Designing a nanobody against flavin reductase

The target is flavin reductase from Eubacteriales: MDNKAYQKMDYALCLLSAAADGKRHGCIVNSFHQVTSSFPPKFTVAVNKDHETCKAIQAAGSFSVTLLGADAPGEIIDLFGYKSGRVTDKFAGRAAETDSNGNPYLKEHMVSRIACKVVDQMEIGSFLLFVGQATEAEVLGDGRVLTLQAYTDRGKATPPTATVYRTVEINGYRCTVCGYVYEGESLPPDFRCPLCHAPAEKFVKIEK

The starting nanobody, numbered sequentially along its chain, is: EVQLVESGGGLVQAGGSLRLSCVASGITLRDRFLAWYRQPPGNERDWVATILNDRASYADSVKGRFTVSRDNAKNTLYLQMNSLEPEDTATYYCWDREEDIWGQGTLVTVSS

Backbone model:
Amino acid sequence: MDNKAYQKMDYALCLLSAAADGKRHGCIVNSFHQVTSSFPPKFTVAVNKDHETCKAIQAAGSFSVTLLGADAPGEIIDLFGYKSGRVTDKFAGRAAETDSNGNPYLKEHMVSRIACKVVDQMEIGSFLLFVGQATEAEVLGDGRVLTLQAYTDRGKATPPTATVYRTVEINGYRCTVCGYVYEGESLPPDFRCPLCHAPAEKFVKIEK
Amino acid sequence: EVQLVESGGGLVQAGGSLRLSCVASGITLRDRFLAWYRQPPGNERDWVATILNDRASYADSVKGRFTVSRDNAKNTLYLQMNSLEPEDTATYYCWDREEDIWGQGTLVTVSS
């Protein structure tokens, strides 16, 4: 298995945003993709279940997506690409707009925006995959979209909120028989692999 | 006329259970995005649970204790509340996203 194969994919970088319980949330995603071609189109987006933006979408049933322009300053990604503190409104001091579903978005340095209502969702590990049907769509600029590869080619780190394969940072154990990965600091006593039933002695700690 | 009417609230001791109902008229609940919210006394309205088709989402504070469900034949949304705590004391509302309408609410009081 050559993990470098996953790094050949490229993605538009987007600001995913939603409001719930009187609070505004946003995160940078690379997982916003069109999946149908009929009008109005449907899109998918995957978000980590632990992120406040995911919880806001679960509550509101809607979200806003804005596509970053290739000239977007890195400060937007520094701000929205990491988990926020609970007291920080990342939209404060910015010219935030509100879509017809009540969700925030930014126009500066963006090339397009698409507002969606959630029409389906699926749990995939630590992520939720939302299916959204477009309710608003607007061109915001003439430039090209900022892609993840273009962003990282500038020497920038992949934002933690992006959904890309990472071989580092897995805190866990690998089954030497079948390759199953247990995520955790330590194996429980008498643990057995849920796939092949190998005993805990067959597991090795994943080295960084 | 589109209406949502909640019922099933009341006084219950901590550790107890209640089932709330939200009966819809003027709309069919099938395939709709529906939610339960609650407003504790003197506080803001908080999200509790959402259902879309057969998939549910829950606020962290109620996960594992509350279950949302829908009976399409009765056109009714339910909230099963187990292991109730005094912090669950609130007026509970159902919400329909498509019409953006709320019910009148039903009061749940959980005593120590």
């Amino acid at each position: 298995m050559d993990n470098k194969a996953y790094q050949k994919m490229d993605y538009a970088l987007c600001l995913l945003s939603a409001a719930a319980d009187g609070k505004r949330h946003g995160c940078i995603v690379n997982s916003f993709h069109q999946v149908t071609s009929s009008f109005p189109p449907k899109f998918t987006v995957a978000v980590n279940k632990d992120h406040e933006t995911c919880k806001a979408i679960q509550a509101a049933g809607s979200f806003s997506v804005t596509l970053l322009g290739a000239d977007a300053p890195g400060e937007i990604i520094d701000l929205f690409g990491y988990k926020s503190g609970r007291v920080t409104d990342k939209f404060a001091g910015r010219a935030a707009e509100t879509d017809s579903n009540g969700n925030p978005y930014l126009k500066e340095h963006m090339v397009s925006r698409i507002a969606c209502k959630v029409v389906d969702q699926m749990e995939i590990g630590s992520f939720l995959l939302f299916v959204g049907q477009a309710t608003e769509a607007e061109v915001l600029g003439d430039g090209r979209v900022l892609t993840l590869q273009a962003y990282t080619d500038r020497g920038k780190a992949t934002p933690p909120t992006a959904t890309v394969y990472r071989t580092v940072e897995i805190n866990g154990y690998r089954c030497t028989v079948c390759g199953y990965v247990y995520e955790g600091e330590s194996l429980p006593p008498d643990f057995r692999c849920p796939l092949c039933h190998a005993p805990a002695e067959k597991f090795v700690k994943i080295e960084k | 006329e589109v209406q949502l009417v909640e019922s099933g609230g009341g006084l219950v001791q901590a550790g107890g259970s209640l089932r709330l109902s939200c009966v819809a008229s003027g709309i069919t609940l099938r395939d709709r995005f529906l939610a339960w919210y609650r407003q504790p006394p003197g506080n803001e309205r908080d999200w509790v649970a959402t259902i879309l088709n057969d998939r549910a989402s829950y606020a962290d504070s109620v996960k594992g204790r509350f279950t949302v469900s829908r009976d399409n034949a009765k056109n009714t949304l339910y909230l099963q509340m187990n292991s109730l705590e005094p912090e669950d004391t609130a007026t509970y509302y159902c919400w329909d996203r498509e019409e953006d309408i709320w019910g009148q609410g039903t009061l749940v009081t959980v005593s120590s």

All structures and binding outcomes described here are computed predictions, not measurements.

What does T50N+N53K+R55M, all in the binder's CDR2, do to the starting design? It is predicted to weaken binding. N50 keeps the threonine's hydrogen bond to the backbone of target Q58, and K53 gains a salt bridge to target D120. M55 still lies against target Q121, but loses the arginine's bridge to D120 and its bond to the Q121 backbone. Binder S57 also stops bonding to Q121, and binder F33 loses contact with target A60. These losses probably outweigh the new bridge, and the starting design remains the parent sequence.

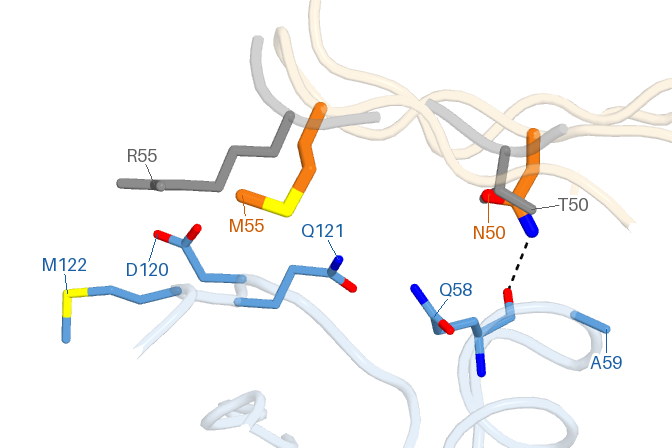
R55M and T50N near target Q58, D120 and Q121, with old side chains in gray, new ones in orange and target residues in blue. The close-ups each come from a single predicted structure, whose polar contacts are dashed; the text goes by what most predictions agree on, which may be fewer bonds.

How does F33M+L52D+S57T fare? Predicted binding is greatly reduced. In the parent sequence, F33 of CDR1 covers target A60 and G61, L52 rests on the target strand from V118 to D120, and S57 hydrogen-bonds to target Q58 and Q121. The variant cannot be placed reliably, but an aspartate in place of leucine would trade a nonpolar contact for a negative charge near the acidic D120.

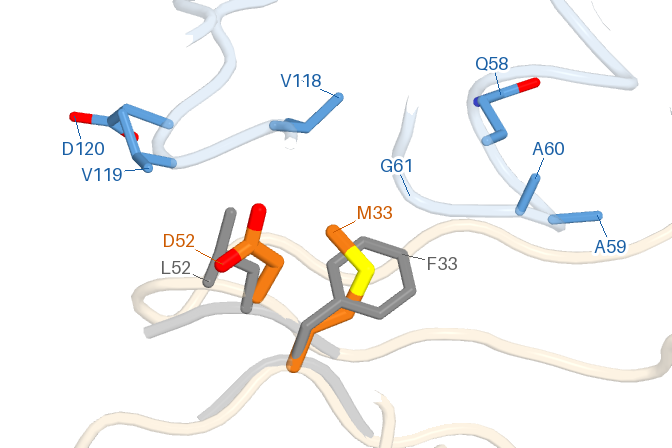
F33M and L52D laid onto the parent's pose, near target A60, G61 and V118 to D120.

What about F33Q+T50Q+W95D? This variant is predicted to bind far worse. It replaces two aromatic rings with polar groups beside the end of a target helix, where binder F33 covers A60 and binder W95 grazes A59 and A60. Alanine side chains offer no hydrogen-bonding partners, which may explain the loss, although the new contacts are uncertain.

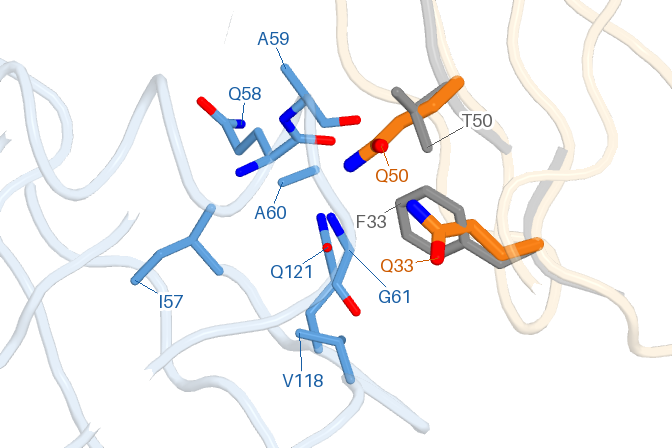
F33Q and T50Q laid onto the parent's pose, beside target Q58 to G61.

Does L52M+N53D+E98P change the picture? It brings a large predicted loss, with no dependable binding geometry. Binder N53 lies at the edge of target V119 and D120, so an aspartate there could be repelled. Methionine is floppier than the leucine it replaces, and proline could reshape CDR3 even though binder E98 has no stable target contact.

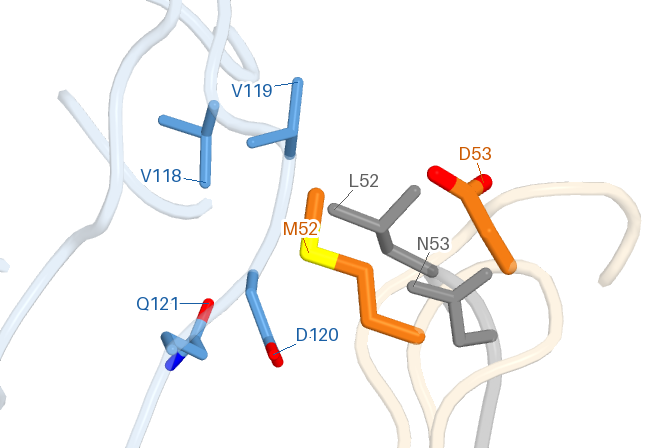
L52M and N53D beside target V118 to Q121.

What follows from F33Y+L52F+S57G? Predicted affinity falls sharply. Y33 hydrogen-bonds to the backbone of target Q58 and contacts G61 and V118, but leaves A60. F52 retains target V119 and D120 while losing V118. G57 only brushes target Q58, giving up the serine's bonds to Q58 and Q121. Those missing bonds are a plausible cause, though the bulkier rings may contribute.

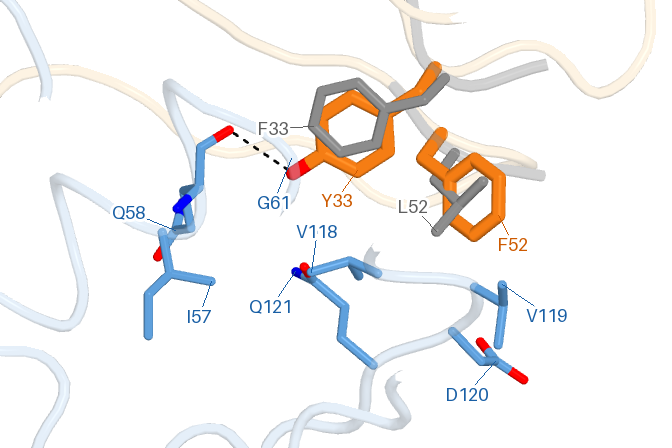
F33Y and L52F among target Q58, G61 and V118 to D120.

How does F33L+S57N+R97H compare with the parent sequence? It is predicted to weaken binding greatly, and its position on the target is unresolved. Binder R97, in CDR3, normally hydrogen-bonds to the backbones of target G61 and V118 and lies against K117. Histidine is probably too short to link loop and strand this way, but the other mutations also alter contact residues.

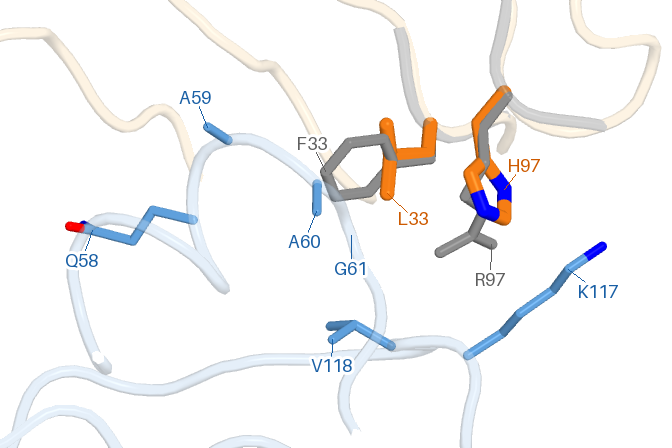
R97H and F33L laid onto the parent's pose, near target A60, G61, K117 and V118.

And F33N+L52S+E98S? Predicted binding is much reduced, with no reliable model of the complex. Small polar side chains would cover less of target A60, G61, V118 and V119 than binder F33 and L52 do. That seems a likelier cause than the change at binder E98, which has no steady partner to lose.

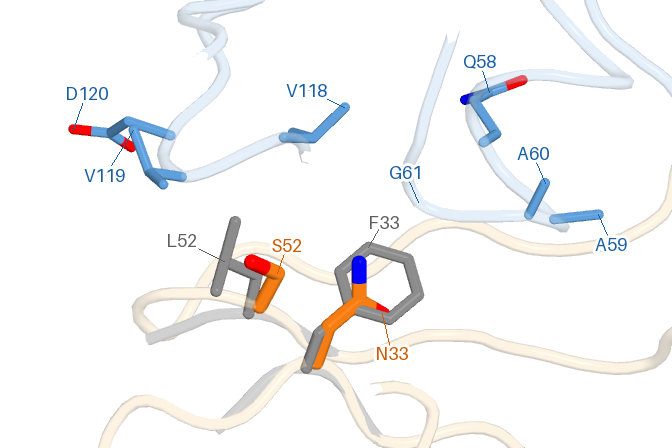
F33N and L52S laid onto the parent's pose, near target A60, G61, V118 and V119.

What happens with L52V+N53R+A56T? Predicted binding is improved. Where the asparagine hardly reached the target, R53 lies against D120 and forms a salt bridge with it. The smaller V52 keeps only target V119, and T56 grazes target Q121. Elsewhere, binder F33 gains target V118, while target D21 loses both a backbone hydrogen bond from binder W47 and the nearby like charge of binder D46. The new bridge may drive the gain, but it is not tested alone. This variant becomes the parent sequence.

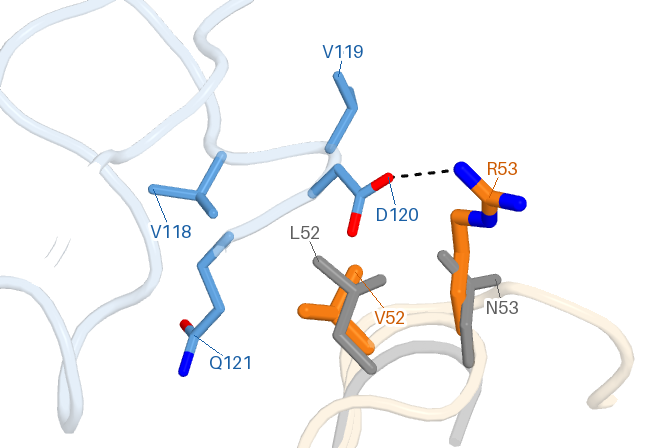
L52V and N53R beside target V118 to Q121.

From there, what does R55G+T56A+E98D do? Predicted affinity rises. G55 gives up the arginine's salt bridge to target D120 and its bond to the Q121 backbone, yet binder V52 now touches D120 and Q121 as well as V119. A56 still only grazes target Q121, and D98 keeps a salt bridge to target K117 that E98 makes in the current parent. With binder R53 already serving D120, a second arginine may be dispensable, and removing it may let CDR2 settle closer. All three mutations carry forward into the parent sequence.

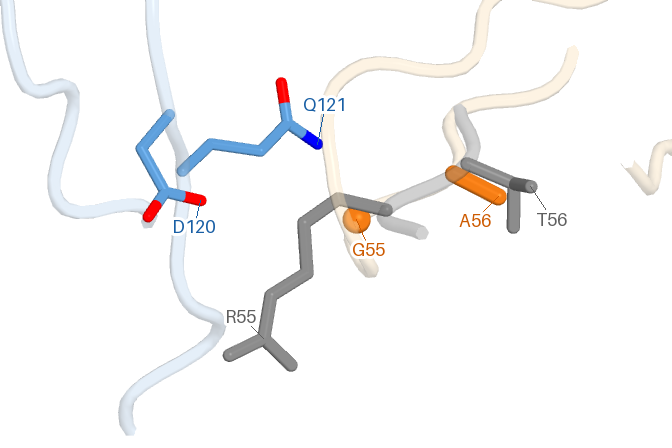
R55G and T56A near target D120 and Q121.

How does the target respond to V52F+R53W+A56H? The variant is predicted to bind much worse and has no well-defined placement. Tryptophan cannot replace the charge that binder R53 offers target D120. Three rings may also crowd the target strand from V119 to Q121, where the compact binder V52 fits and A56 makes only glancing contact.

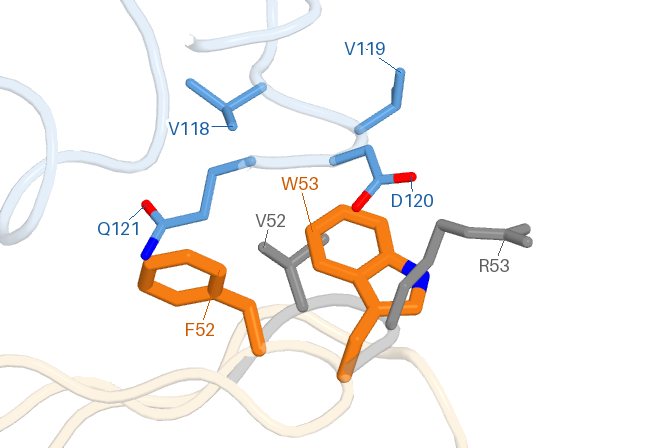
V52F and R53W beside target V118 to Q121.

What is the effect of F33W+R53Y+G55S? It is a large predicted loss, and the new contacts cannot be trusted. Tryptophan may be too big for the space binder F33 fills over target A60, G61 and V118, while tyrosine cannot form the salt bridge to target D120. Serine adds a side chain where the binder's glycine just skims target Q121.

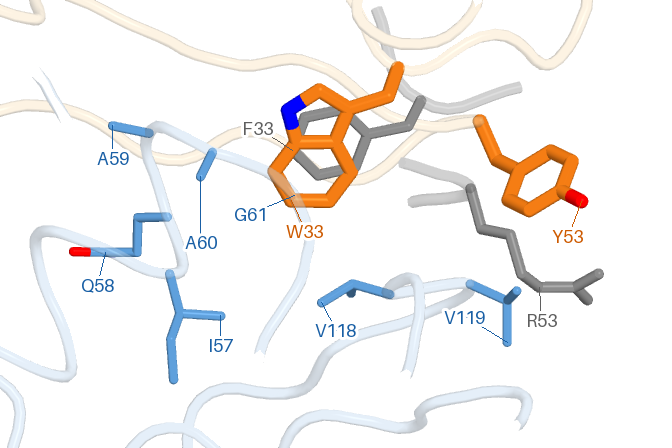
F33W and R53Y near target A60, G61, V118 and V119.

Where does R30S+G55R+D98E lead? Predicted binding is reduced. R55 recovers its bridge to target D120 and its contacts with Q121, and binder T50 gains contact with target A59. However, E98 here lacks the aspartate's bridge to target K117, and binder position 30 has no stable contact before or after. The lost bridge or two arginines competing for D120 could be responsible, but the contacts do not settle it.

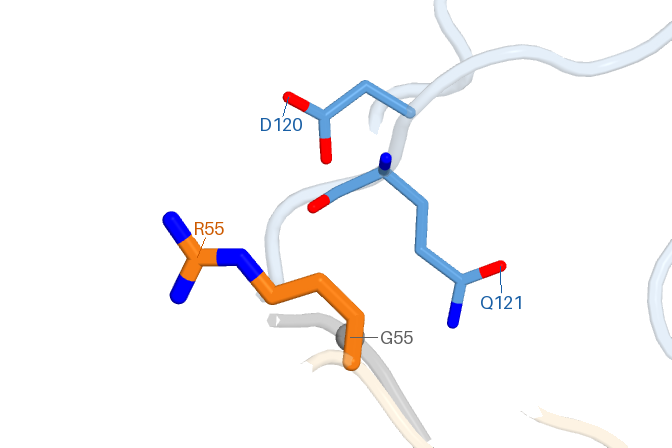
G55R beside target D120 and Q121.

What if the parent sequence takes R53N+S57D+D98G? Predicted affinity falls steeply, leaving no clear bound arrangement. The mutations remove the binder's salt-bridge partners for target D120 and K117 together. They also put a charge in place of the serine that bonds to target Q58 and Q121, so any of the three could matter.

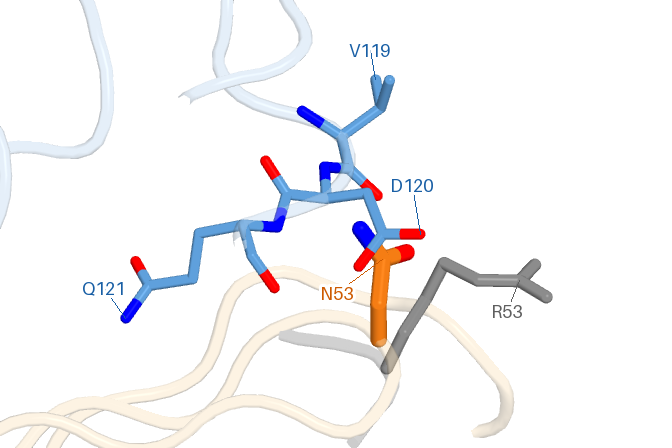
R53N laid onto the parent's pose, near target V119, D120 and Q121.

How about F33R+R53N+S57T? It is predicted to weaken binding severely. With no trustworthy structure, the old contacts are the only guide: R33 would bring a charge to nonpolar target A60 and V118, and N53 would forfeit the bridge to target D120. T57 keeps a hydroxyl, though its extra methyl might hinder bonding to target Q58 and Q121.

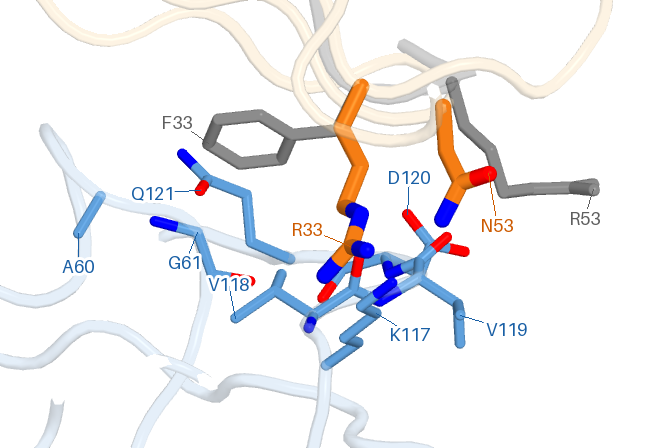
F33R and R53N laid onto the parent's pose, near target A60, G61, V118 and D120.

What comes of V52Q+R53S+R97Y? Predicted binding is far poorer, and the variant's location on the target is uncertain. Binder V52, R53 and R97 together line the target strand from K117 to Q121. Glutamine is more polar than valine, serine cannot form a salt bridge, and tyrosine is unlikely to reproduce the arginine's bonds to the backbones of target G61 and V118.

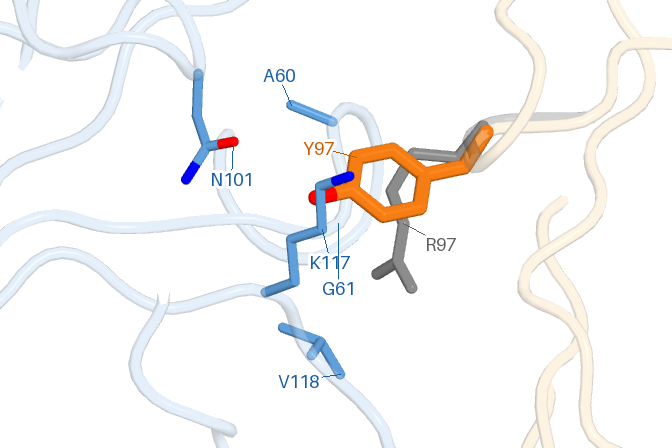
R97Y laid onto the parent's pose, near target G61, K117 and V118.

Which way does F33S+G55I+A56E move the design? It is predicted to bind far worse, without a settled binding mode. Serine would leave much of target A60, G61 and V118 uncovered. Near target Q121, isoleucine may strain a turn that glycine accommodates, and glutamate adds negative charge not far from target D120.

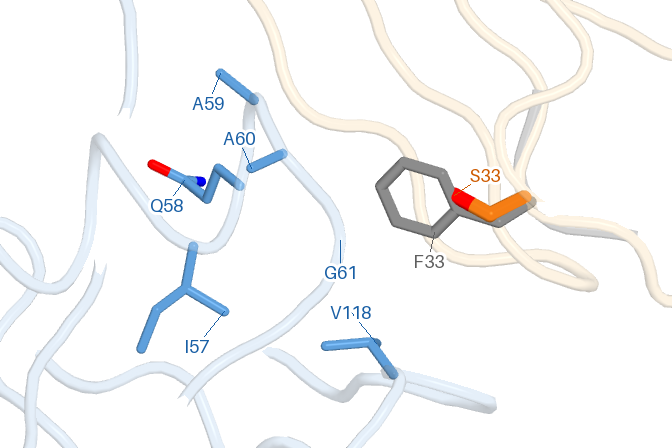
F33S laid onto the parent's pose, near target A60, G61 and V118.

What does F33T+R53I+A56I give? The result is a large predicted loss, again with no reliable placement. Threonine offers target A60, G61 and V118 much less surface than phenylalanine, and I53 cannot pair with the charge on target D120. Extra nonpolar bulk in CDR2 apparently does not compensate.

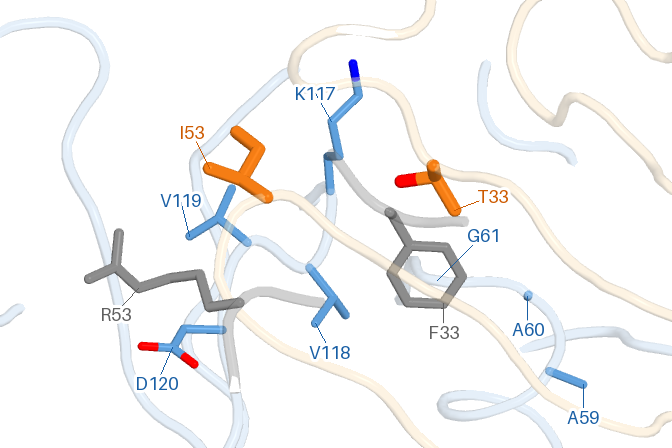
F33T and R53I near target A60, G61 and V118 to D120.

The best design overall carries L52V+N53R+R55G+E98D, with position 56 back at its original alanine. It is predicted to bind better than the start, and its modelled interface is moderately confident.

Its sequence is: EVQLVESGGGLVQAGGSLRLSCVASGITLRDRFLAWYRQPPGNERDWVATIVRDGASYADSVKGRFTVSRDNAKNTLYLQMNSLEPEDTATYYCWDRDEDIWGQGTLVTVSS

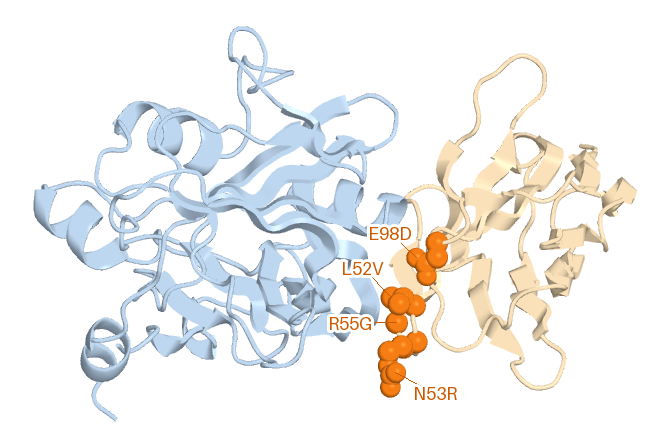
The whole final complex, with the target in pale blue, the binder in pale orange and side chains that differ from the start as orange spheres.

The predictions favor a binder that spans two neighboring parts of the target: the helix end and loop from K55 to G61, and the strand from K117 to Q121. Because every variant combines mutations, the preferences at single positions are inferences. At the center, they favor phenylalanine at binder position 33 over target A60, G61 and V118, arginine at 97 to bond to the backbones of target G61 and V118, and serine at 57 to link target Q58 and Q121. Every variant that changes one of these shows a large predicted loss, even when the replacement is similar.

Along the strand, they favor a compact nonpolar valine at binder position 52, arginine at 53 facing target D120, glycine at 55 once that arginine is present, and aspartate at 98 facing target K117. On the helix, binder W47 rests against target Q58 and A59, binder T50 bonds to the Q58 backbone, and binder D60 pairs with target K55, although W47 and D60 are never varied.

The predictions argue against polar or bulky residues at binder position 52, against acidic residues near target D120, and against giving up the positive charge at binder position 53. They also caution against judging a variant by one added bond, since a new salt bridge or hydrogen bond can accompany weaker predicted binding when other contacts are lost.